# Mutating a minibinder against a PqqD family protein

The target is a PqqD family protein from Sellimonas, or possibly one domain of it.

Target sequence: MKIRENLMLCRLGEEFVIVFADKKGDSPRDPIVLNQMESVFWKMFRKGMTPDAIRRQIQEEYDVEPDVLEADWEEFLEKLRANKMLDEIDS

Starting minibinder: MSEEEYRREILADILYNLVRGIIFAKREIEKLEKAKAEGEISDEEAERLIEKAQRSIPLNERLINKLIKAVETGDVELDPPPPSPEELQ

In silico complex, binder last:
Amino acid sequence: MKIRENLMLCRLGEEFVIVFADKKGDSPRDPIVLNQMESVFWKMFRKGMTPDAIRRQIQEEYDVEPDVLEADWEEFLEKLRANKMLDEIDS
Amino acid sequence: MSEEEYRREILADILYNLVRGIIFAKREIEKLEKAKAEGEISDEEAERLIEKAQRSIPLNERLINKLIKAVETGDVELDPPPPSPEELQ
Repeated sequence: MKIRENLMLCRLGEEFVIVFADKKGDSPRDPIVLNQMESVFWKMFRKGMTPDAIRRQIQEEYDVEPDVLEADWEEFLEKLRANKMLDEIDS
Repeated sequence: MSEEEYRREILADILYNLVRGIIFAKREIEKLEKAKAEGEISDEEAERLIEKAQRSIPLNERLINKLIKAVETGDVELDPPPPSPEELQ
């Protein structure tokens, strides 16, 4: 499971926006807005880090409870899946 | 290509796709109104789909405005980042 190749994250001030860099597009897709923690998840996941590695690094760098982090991660994945931003081939 | 040129190309693509989002939403509304008038879909389904398409317009307009402000203030970041000058050699 990984983020699809045709996606880019763009920070515009304090907002983070996922945009489709697909120039073949039949229909444009509405951009998806991420909050700051979701942008951190995105950047680490895009680099190929596993969920366990992401969780460990975030707990070292941020003051967050492990169960809150797990819930936030699941919510992030669900958001990506609902917007068809995940490539499930490797799962 | 320089990092500045790469950044400009990506930002131009983003802007173009935001504008396309507005154009396609307006076209989708026109198609749905026609399909409703011709009885190809129910009034309720047409109204639901039209409302969804209508919401796309202010979303894309808001993001166009944020892009303009971010470019004006230099407060833009791309991921993946632009290739370095060494990578372009």

Every structure and binding outcome here comes from computation, and none has been measured.

## Design 1: N17K+P80A

With N17K in its first helix and P80A in its tail loop, is the binder predicted to attach better than the starting design, our first reference?

Result: No, about as before. Binder N17 only grazes target F20 and P28, whereas K17 hydrogen bonds to the backbone of target F20 and D22. Binder P80 rests on target M8, while A80 makes backbone hydrogen bonds to target L9 and K43 and touches R11 and F16. The pose shifts, moving binder contacts from target S27 and P28 toward R29. Gains and losses may cancel, and the reference stays.

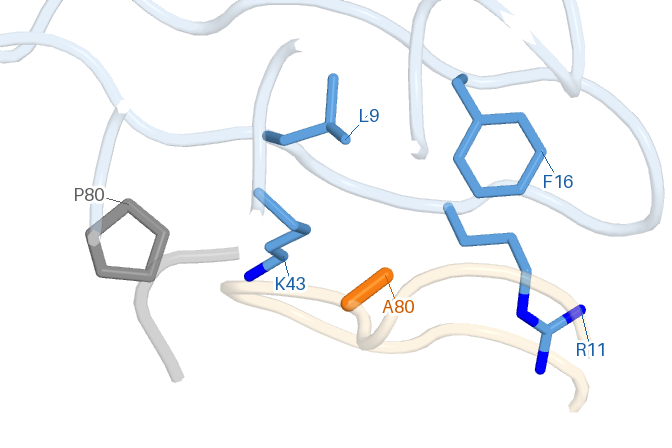
P80A beside target L9, R11, F16 and K43, with the old binder overlaid on the new pose, the old side chain gray, the new one orange and target residues blue. Each close-up shows one of several predicted models, with close polar atoms joined by dashes; the text goes by what most predictions agree on, which may be fewer bonds.

## Design 2: G21R

If we introduce G21R in the first helix, should we expect the binder to improve?

Result: Yes, improvement is expected. Binder G21 has no side chain and scarcely reaches target P28. Arginine lies along the target loop at P28, R29 and D30 and forms a salt bridge with D30. Its length and positive charge probably both suit this site, filling a gap and meeting an acidic partner. G21R joins the reference.

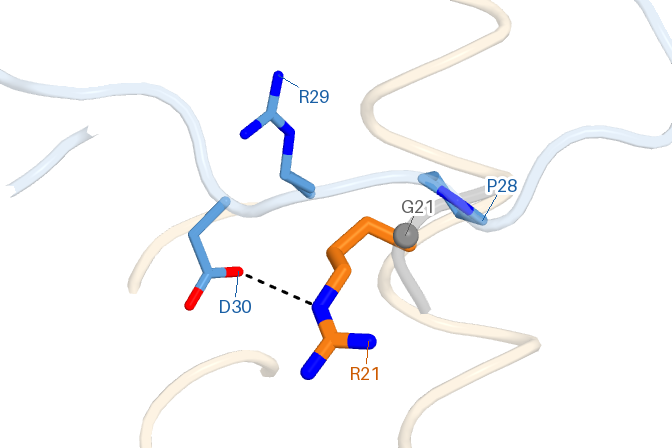
G21R beside target P28, R29 and D30.

## Design 3: P82L

Would P82L, in the tail loop, make predicted binding worse or better?

Result: Better. Binder P82 has no consistent partner, but leucine settles against target V40, K43 and M44, plausibly burying nonpolar surface. Nearby, binder D79 gains a salt bridge with target K43, and binder P80 moves from target M8 to L9 and R11. Binder I14 loses touch with target C10. We carry P82L forward.

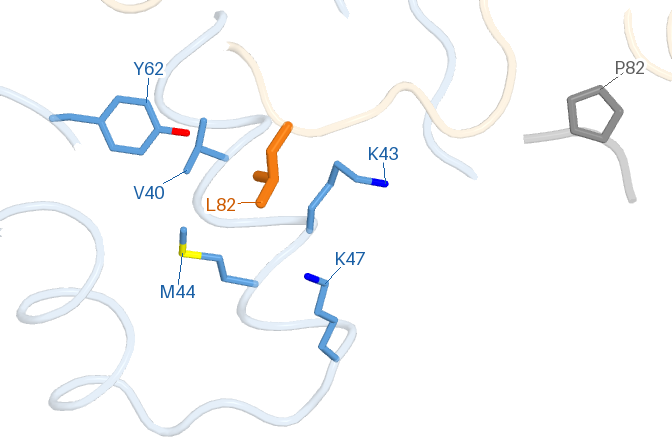
P82L beside target V40, K43, M44, K47 and Y62, with the old binder overlaid on the new pose.

## Design 4: L88R

After L88R, near the end of the tail, does the modelled binder attach better than the reference?

Result: No, it attaches less well. Binder L88 nestles against target Q36, M37 and Y62, while arginine finds no lasting contact. A charged side chain likely suits this partly nonpolar patch poorly. Binder D79 also loses its bridge to target K43, and binder P80 leaves target L9 and R11. We keep L88.

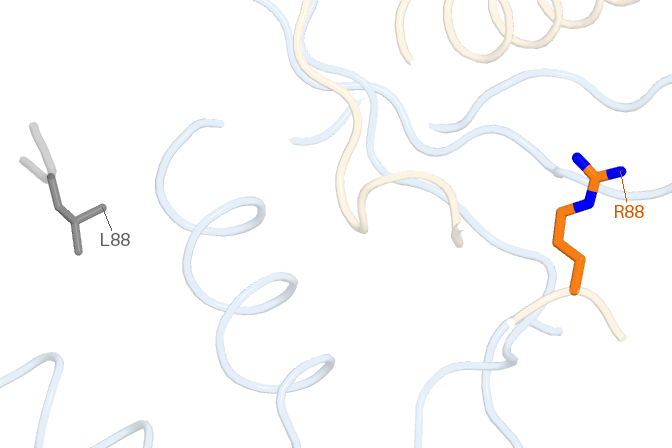
L88R, with the old binder overlaid on the new pose and no target residue near enough to draw.

## Design 5: K66A

If we put K66A into the second helix, should we expect an improvement?

Result: No, expect no meaningful change. Binder K66 lies against target L12 and E15, which the short alanine hardly reaches. Meanwhile, binder I14 regains target C10 and binder L63 meets target E15. The lysine's contacts seem either minor or easily replaced. The reference stands.

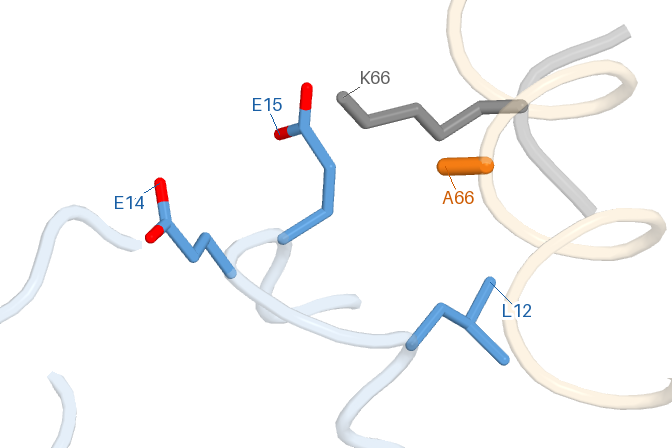
K66A beside target L12, E14 and E15.

## Design 6: L18M+S84F

Suppose we combine L18M in the first helix with S84F in the tail: is predicted binding worse or better?

Result: Better. Binder M18 sits on target P31, just as leucine does. Binder S84 brushes target Y62, while F84 has no regular partner. Binder D79 loses its bridge to target K43, and binder P80 its contacts with target L9 and R11. These contacts do not explain the gain, and neither mutation can be credited alone. Both enter the reference.

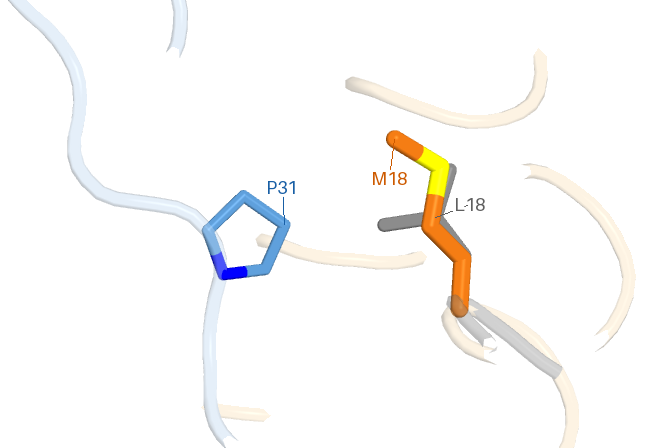
L18M beside target P31.

## Design 7: I14V+E87A

Can you say whether I14V in the first helix, with E87A in the tail, improves predicted attachment?

Result: No, it is about as before. Valine is one carbon smaller than isoleucine but still branched and nonpolar, and it preserves the contact with target V19. Binder position 87 has no consistent contact in either form. Neither mutation is kept.

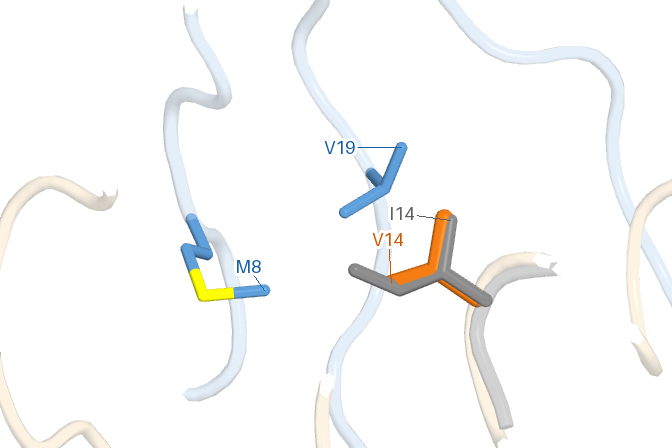
I14V beside target M8 and V19.

## Design 8: N17M

If we introduce N17M in the first helix, should we expect stronger binding?

Result: No, expect little change. Binder N17 skims target P28, whereas methionine reaches target V19, a reasonable nonpolar match. Binder R20 also gains a hydrogen bond to the backbone of target K24. Added contacts do not always bring a predicted benefit, and the reference is unchanged.

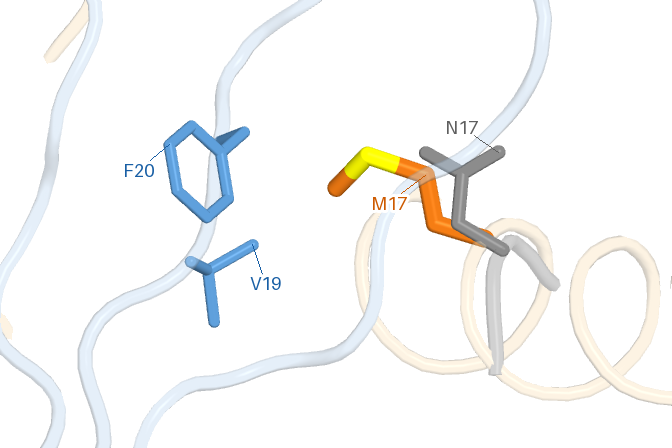
N17M beside target V19 and F20.

## Design 9: A25G

Hypothetically, would A25G in the first helix weaken or strengthen modelled binding?

Result: Neither. Binder position 25 does not steadily engage the target with either residue. Glycine generally favors a helix less than alanine does, but no cost is evident here. We retain A25.

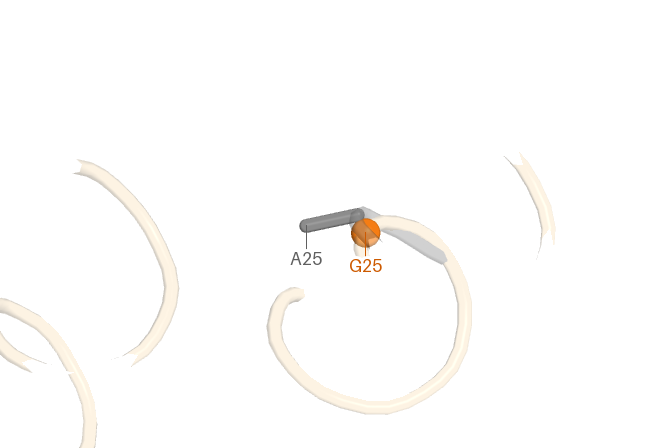
A25G, with no target residue close enough to show.

## Design 10: P81L

After P81L in the tail loop, is the binder predicted to attach better?

Result: No, about as before. Neither proline nor leucine finds a stable partner, and elsewhere binder K66 slips off target E15. Compare neighboring binder position 82, where the same substitution helps in design 3: leucine presumably pays there because it reaches the target. P81 stays.

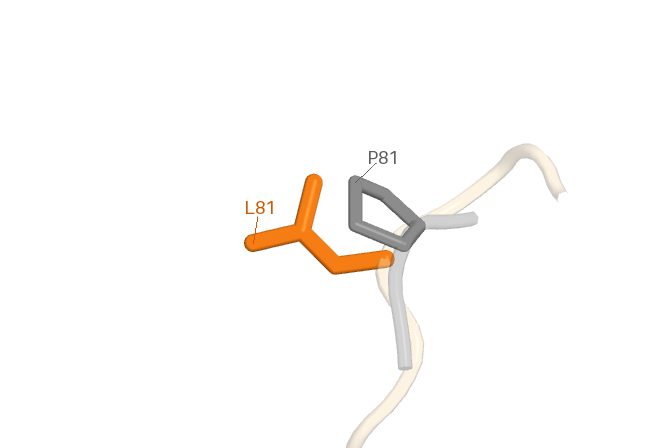
P81L, with no target residue within drawing range.

## Design 11: K66A

If we make K66A in the second helix now that the reference includes L18M+S84F, should we expect an improvement?

Result: No, expect no meaningful change. Alanine again gives up most of the contact with target L12 and E15. This time nothing is gained elsewhere, which supports the idea that binder K66 contributes little. The mutation is left behind.

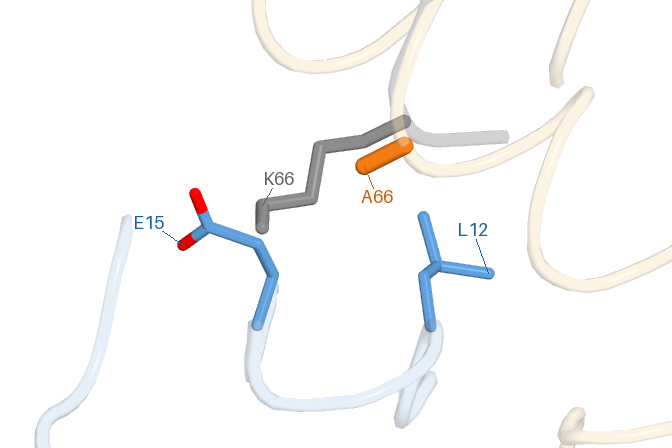
K66A beside target L12 and E15.

## Design 12: E30K

Would E30K, a charge reversal in the first helix, make predicted binding worse or better?

Result: Neither better nor worse. Binder position 30 holds no steady contact with either charge, which probably explains the indifference. Binder K66 loses target E15 without apparent cost. The reference remains.

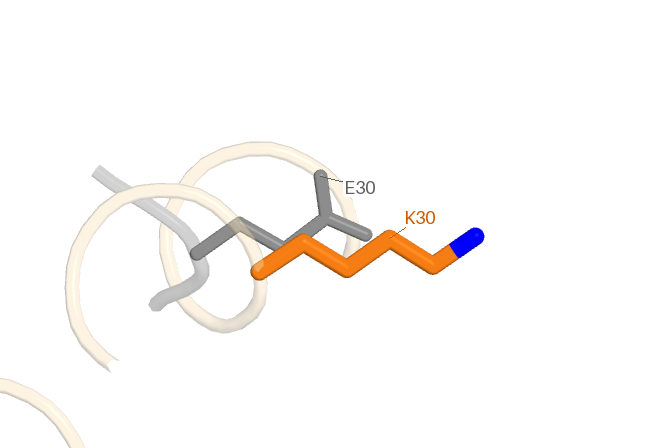
E30K, with no target residue near enough to draw.

## Design 13: V76R

After V76R in its short strand, is the binder predicted to attach better?

Result: No, it attaches far less well. Binder V76 only lightly touches target R11 and L12, yet with arginine the binder cannot be placed reliably on the target, so any explanation is tentative. A long, positive side chain near target R11 might repel it, or disturb the backbone pairing made by binder D75 and E77 on either side. We keep V76.

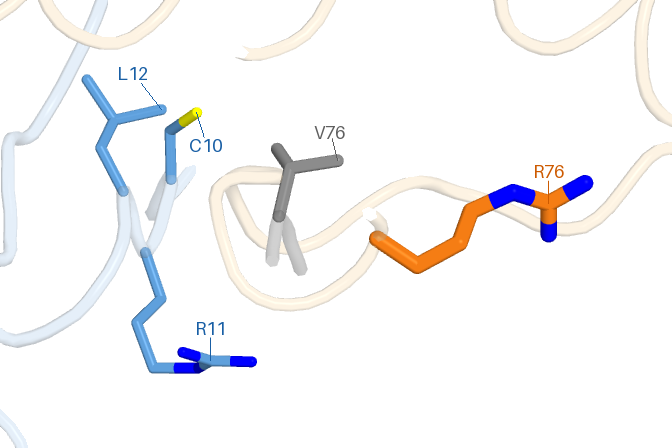
V76R beside target C10, R11 and L12, with the variant overlaid on the earlier design's pose.

## Design 14: I14V+P81L

If we pair I14V in the first helix with P81L in the tail, should we expect the binder to improve?

Result: No, expect much the same. Binder V14 maintains the contact with target V19, binder position 81 remains unengaged, and binder K66 parts from target E15. This agrees with designs 7 and 10, and neither mutation is adopted.

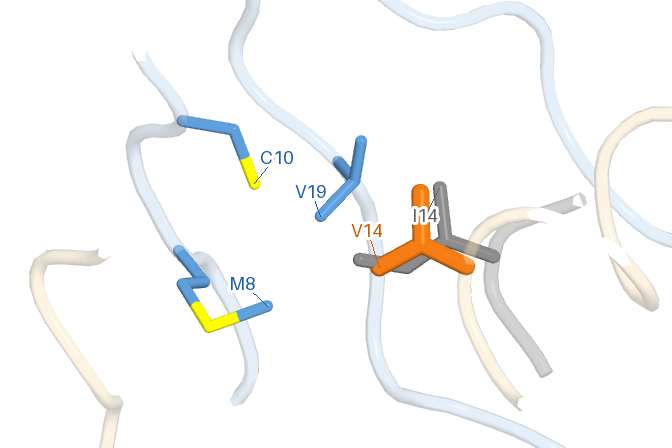
I14V beside target M8, C10 and V19.

## Design 15: N17M+E40K

Would N17M in the first helix, with E40K in the loop between the helices, make computed binding worse or better?

Result: Neither. Binder position 17 again trades a glancing touch on target P28 for contact with target V19. Binder position 40 has no regular partner before or after, and binder K66 loses target E15. The added charge reversal seems to offer nothing, and the reference holds.

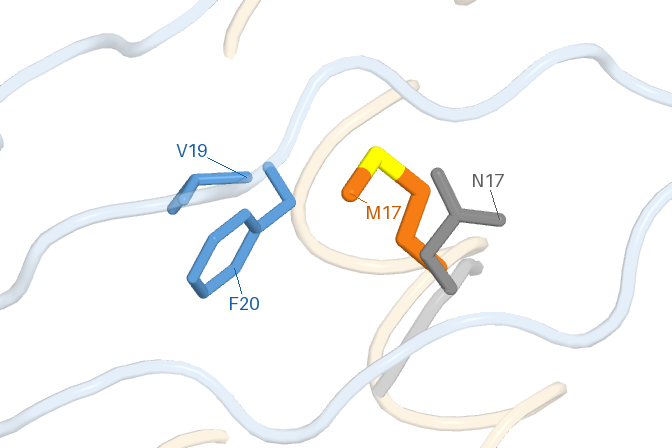
N17M beside target V19 and F20.

## Design 16: R62Y+E77Y

With R62Y in the second helix and E77Y in the strand, does the modelled binder attach better?

Result: No, it attaches less well. Binder R62 forms a salt bridge with target E15, which tyrosine replaces with a hydrogen bond and packing. Binder Y77 keeps the backbone hydrogen bond and packing with target R11 but lacks glutamate's salt bridge. Lost charge pairing is the likely cause, though this design cannot separate the mutations. Both are dropped.

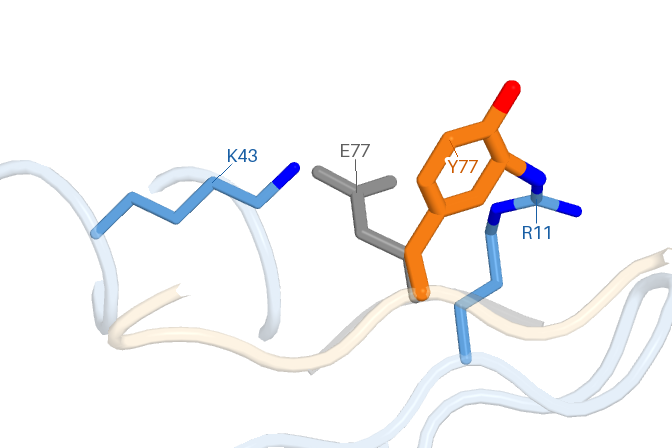
E77Y beside target R11 and K43.

## Design 17: N17M+R20Y

If we introduce N17M+R20Y in the first helix, should we expect an improvement?

Result: No, expect no meaningful change. Binder R20 leans on target P28 and hydrogen bonds to the backbone of target D26; tyrosine keeps only the P28 contact. Binder position 17 shifts its faint touch from target P28 to V19 and F20, and binder K66 leaves target E15. An aromatic ring against proline may be an adequate substitute. The reference stays.

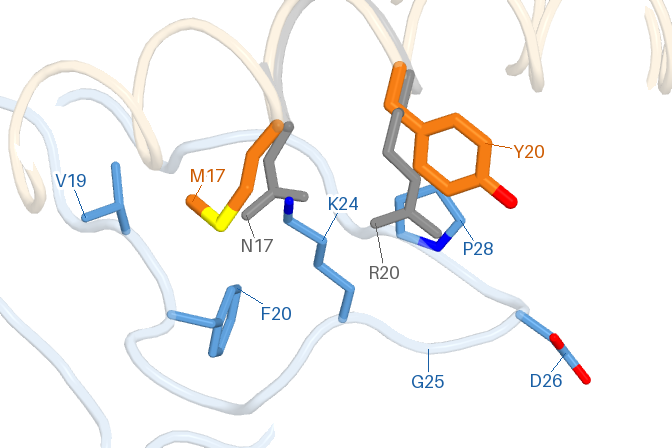
N17M+R20Y beside target V19, F20, K24, G25, D26 and P28.

## Design 18: E77L

Would E77L, in the strand, make predicted binding worse or better?

Result: Worse. Leucine preserves the backbone hydrogen bond and packing with target R11 but cannot form the salt bridge, and binder D75 stops packing against target G13. Both uncharged replacements for binder E77 lose that bridge and appear in poorer designs, suggesting that the negative charge matters. We keep E77.

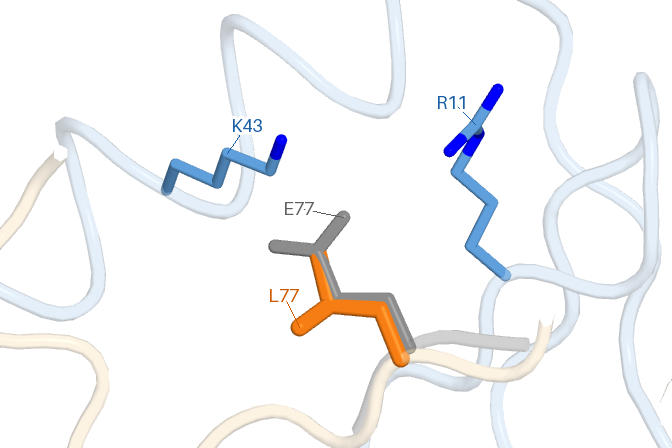
E77L beside target R11 and K43.

## Design 19: R21N

After R21N in the first helix, is the binder predicted to attach better than the reference?

Result: No, it attaches less well. Binder R21 spans target P28, R29 and D30, with a hydrogen bond to the P28 backbone and a salt bridge to D30. Asparagine touches target P28 and bonds to the R29 backbone but loses D30. Binder R20 also loses its bond to target D26. A short, neutral side chain apparently cannot replace arginine's reach and charge, so R21 stays.

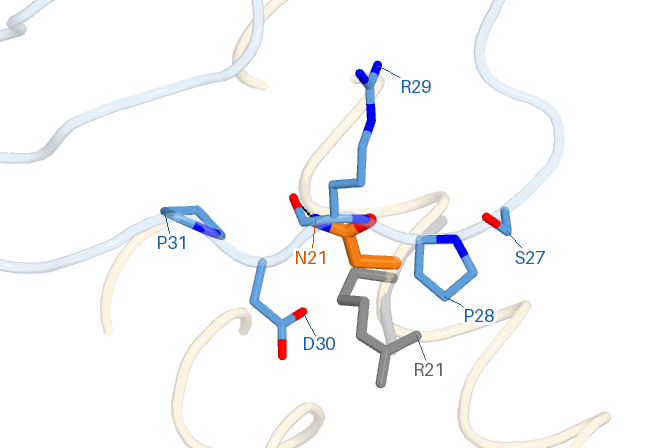
R21N beside target S27, P28, R29, D30 and P31.

## What this target wants from a binder

The best design is design 6, carrying G21R+P82L+L18M+S84F, and it is predicted to bind far better than the start.

Final sequence: MSEEEYRREILADILYNMVRRIIFAKREIEKLEKAKAEGEISDEEAERLIEKAQRSIPLNERLINKLIKAVETGDVELDPPLPFPEELQ

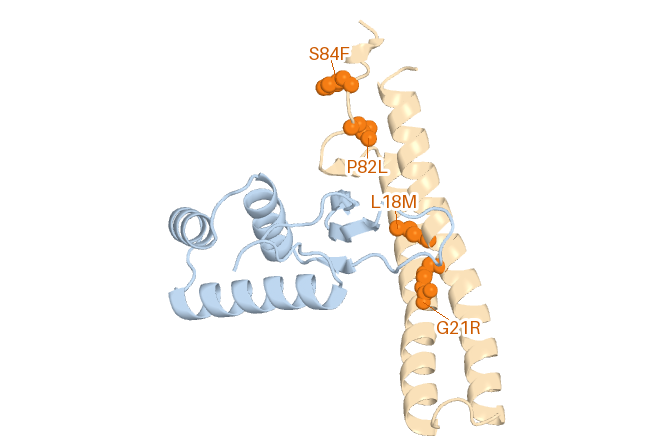
The whole final complex, with the target pale blue, the binder pale orange and side chains that differ from the start as orange spheres.

The predictions favor a binder that pairs its backbone with the target's L9 to G13 stretch, here through binder D75, E77 and D79. Nonpolar side chains surround that pairing: binder I10, L78 and P80 cover target M8, binder I14 meets target V19, binder M18 and L63 meet target P31, and binder L67 and A70 meet target L12.

They also favor complementary charges, most clearly a long, positive side chain at binder position 21 for target D30 and an acidic one at binder position 77 for target R11. Binder R62 opposite target E15 may help too, though it is never tested alone. Leucine is preferred over proline at binder position 82 and over arginine at 88, although neither leucine shows a steady contact in the final model.

Binder positions 14, 17 and 66 appear to tolerate the substitutions tried, without gain. What the predictions discourage is removing the charge at binder position 21 or 77, putting arginine at 88 and, above all, replacing the compact, nonpolar V76 with arginine.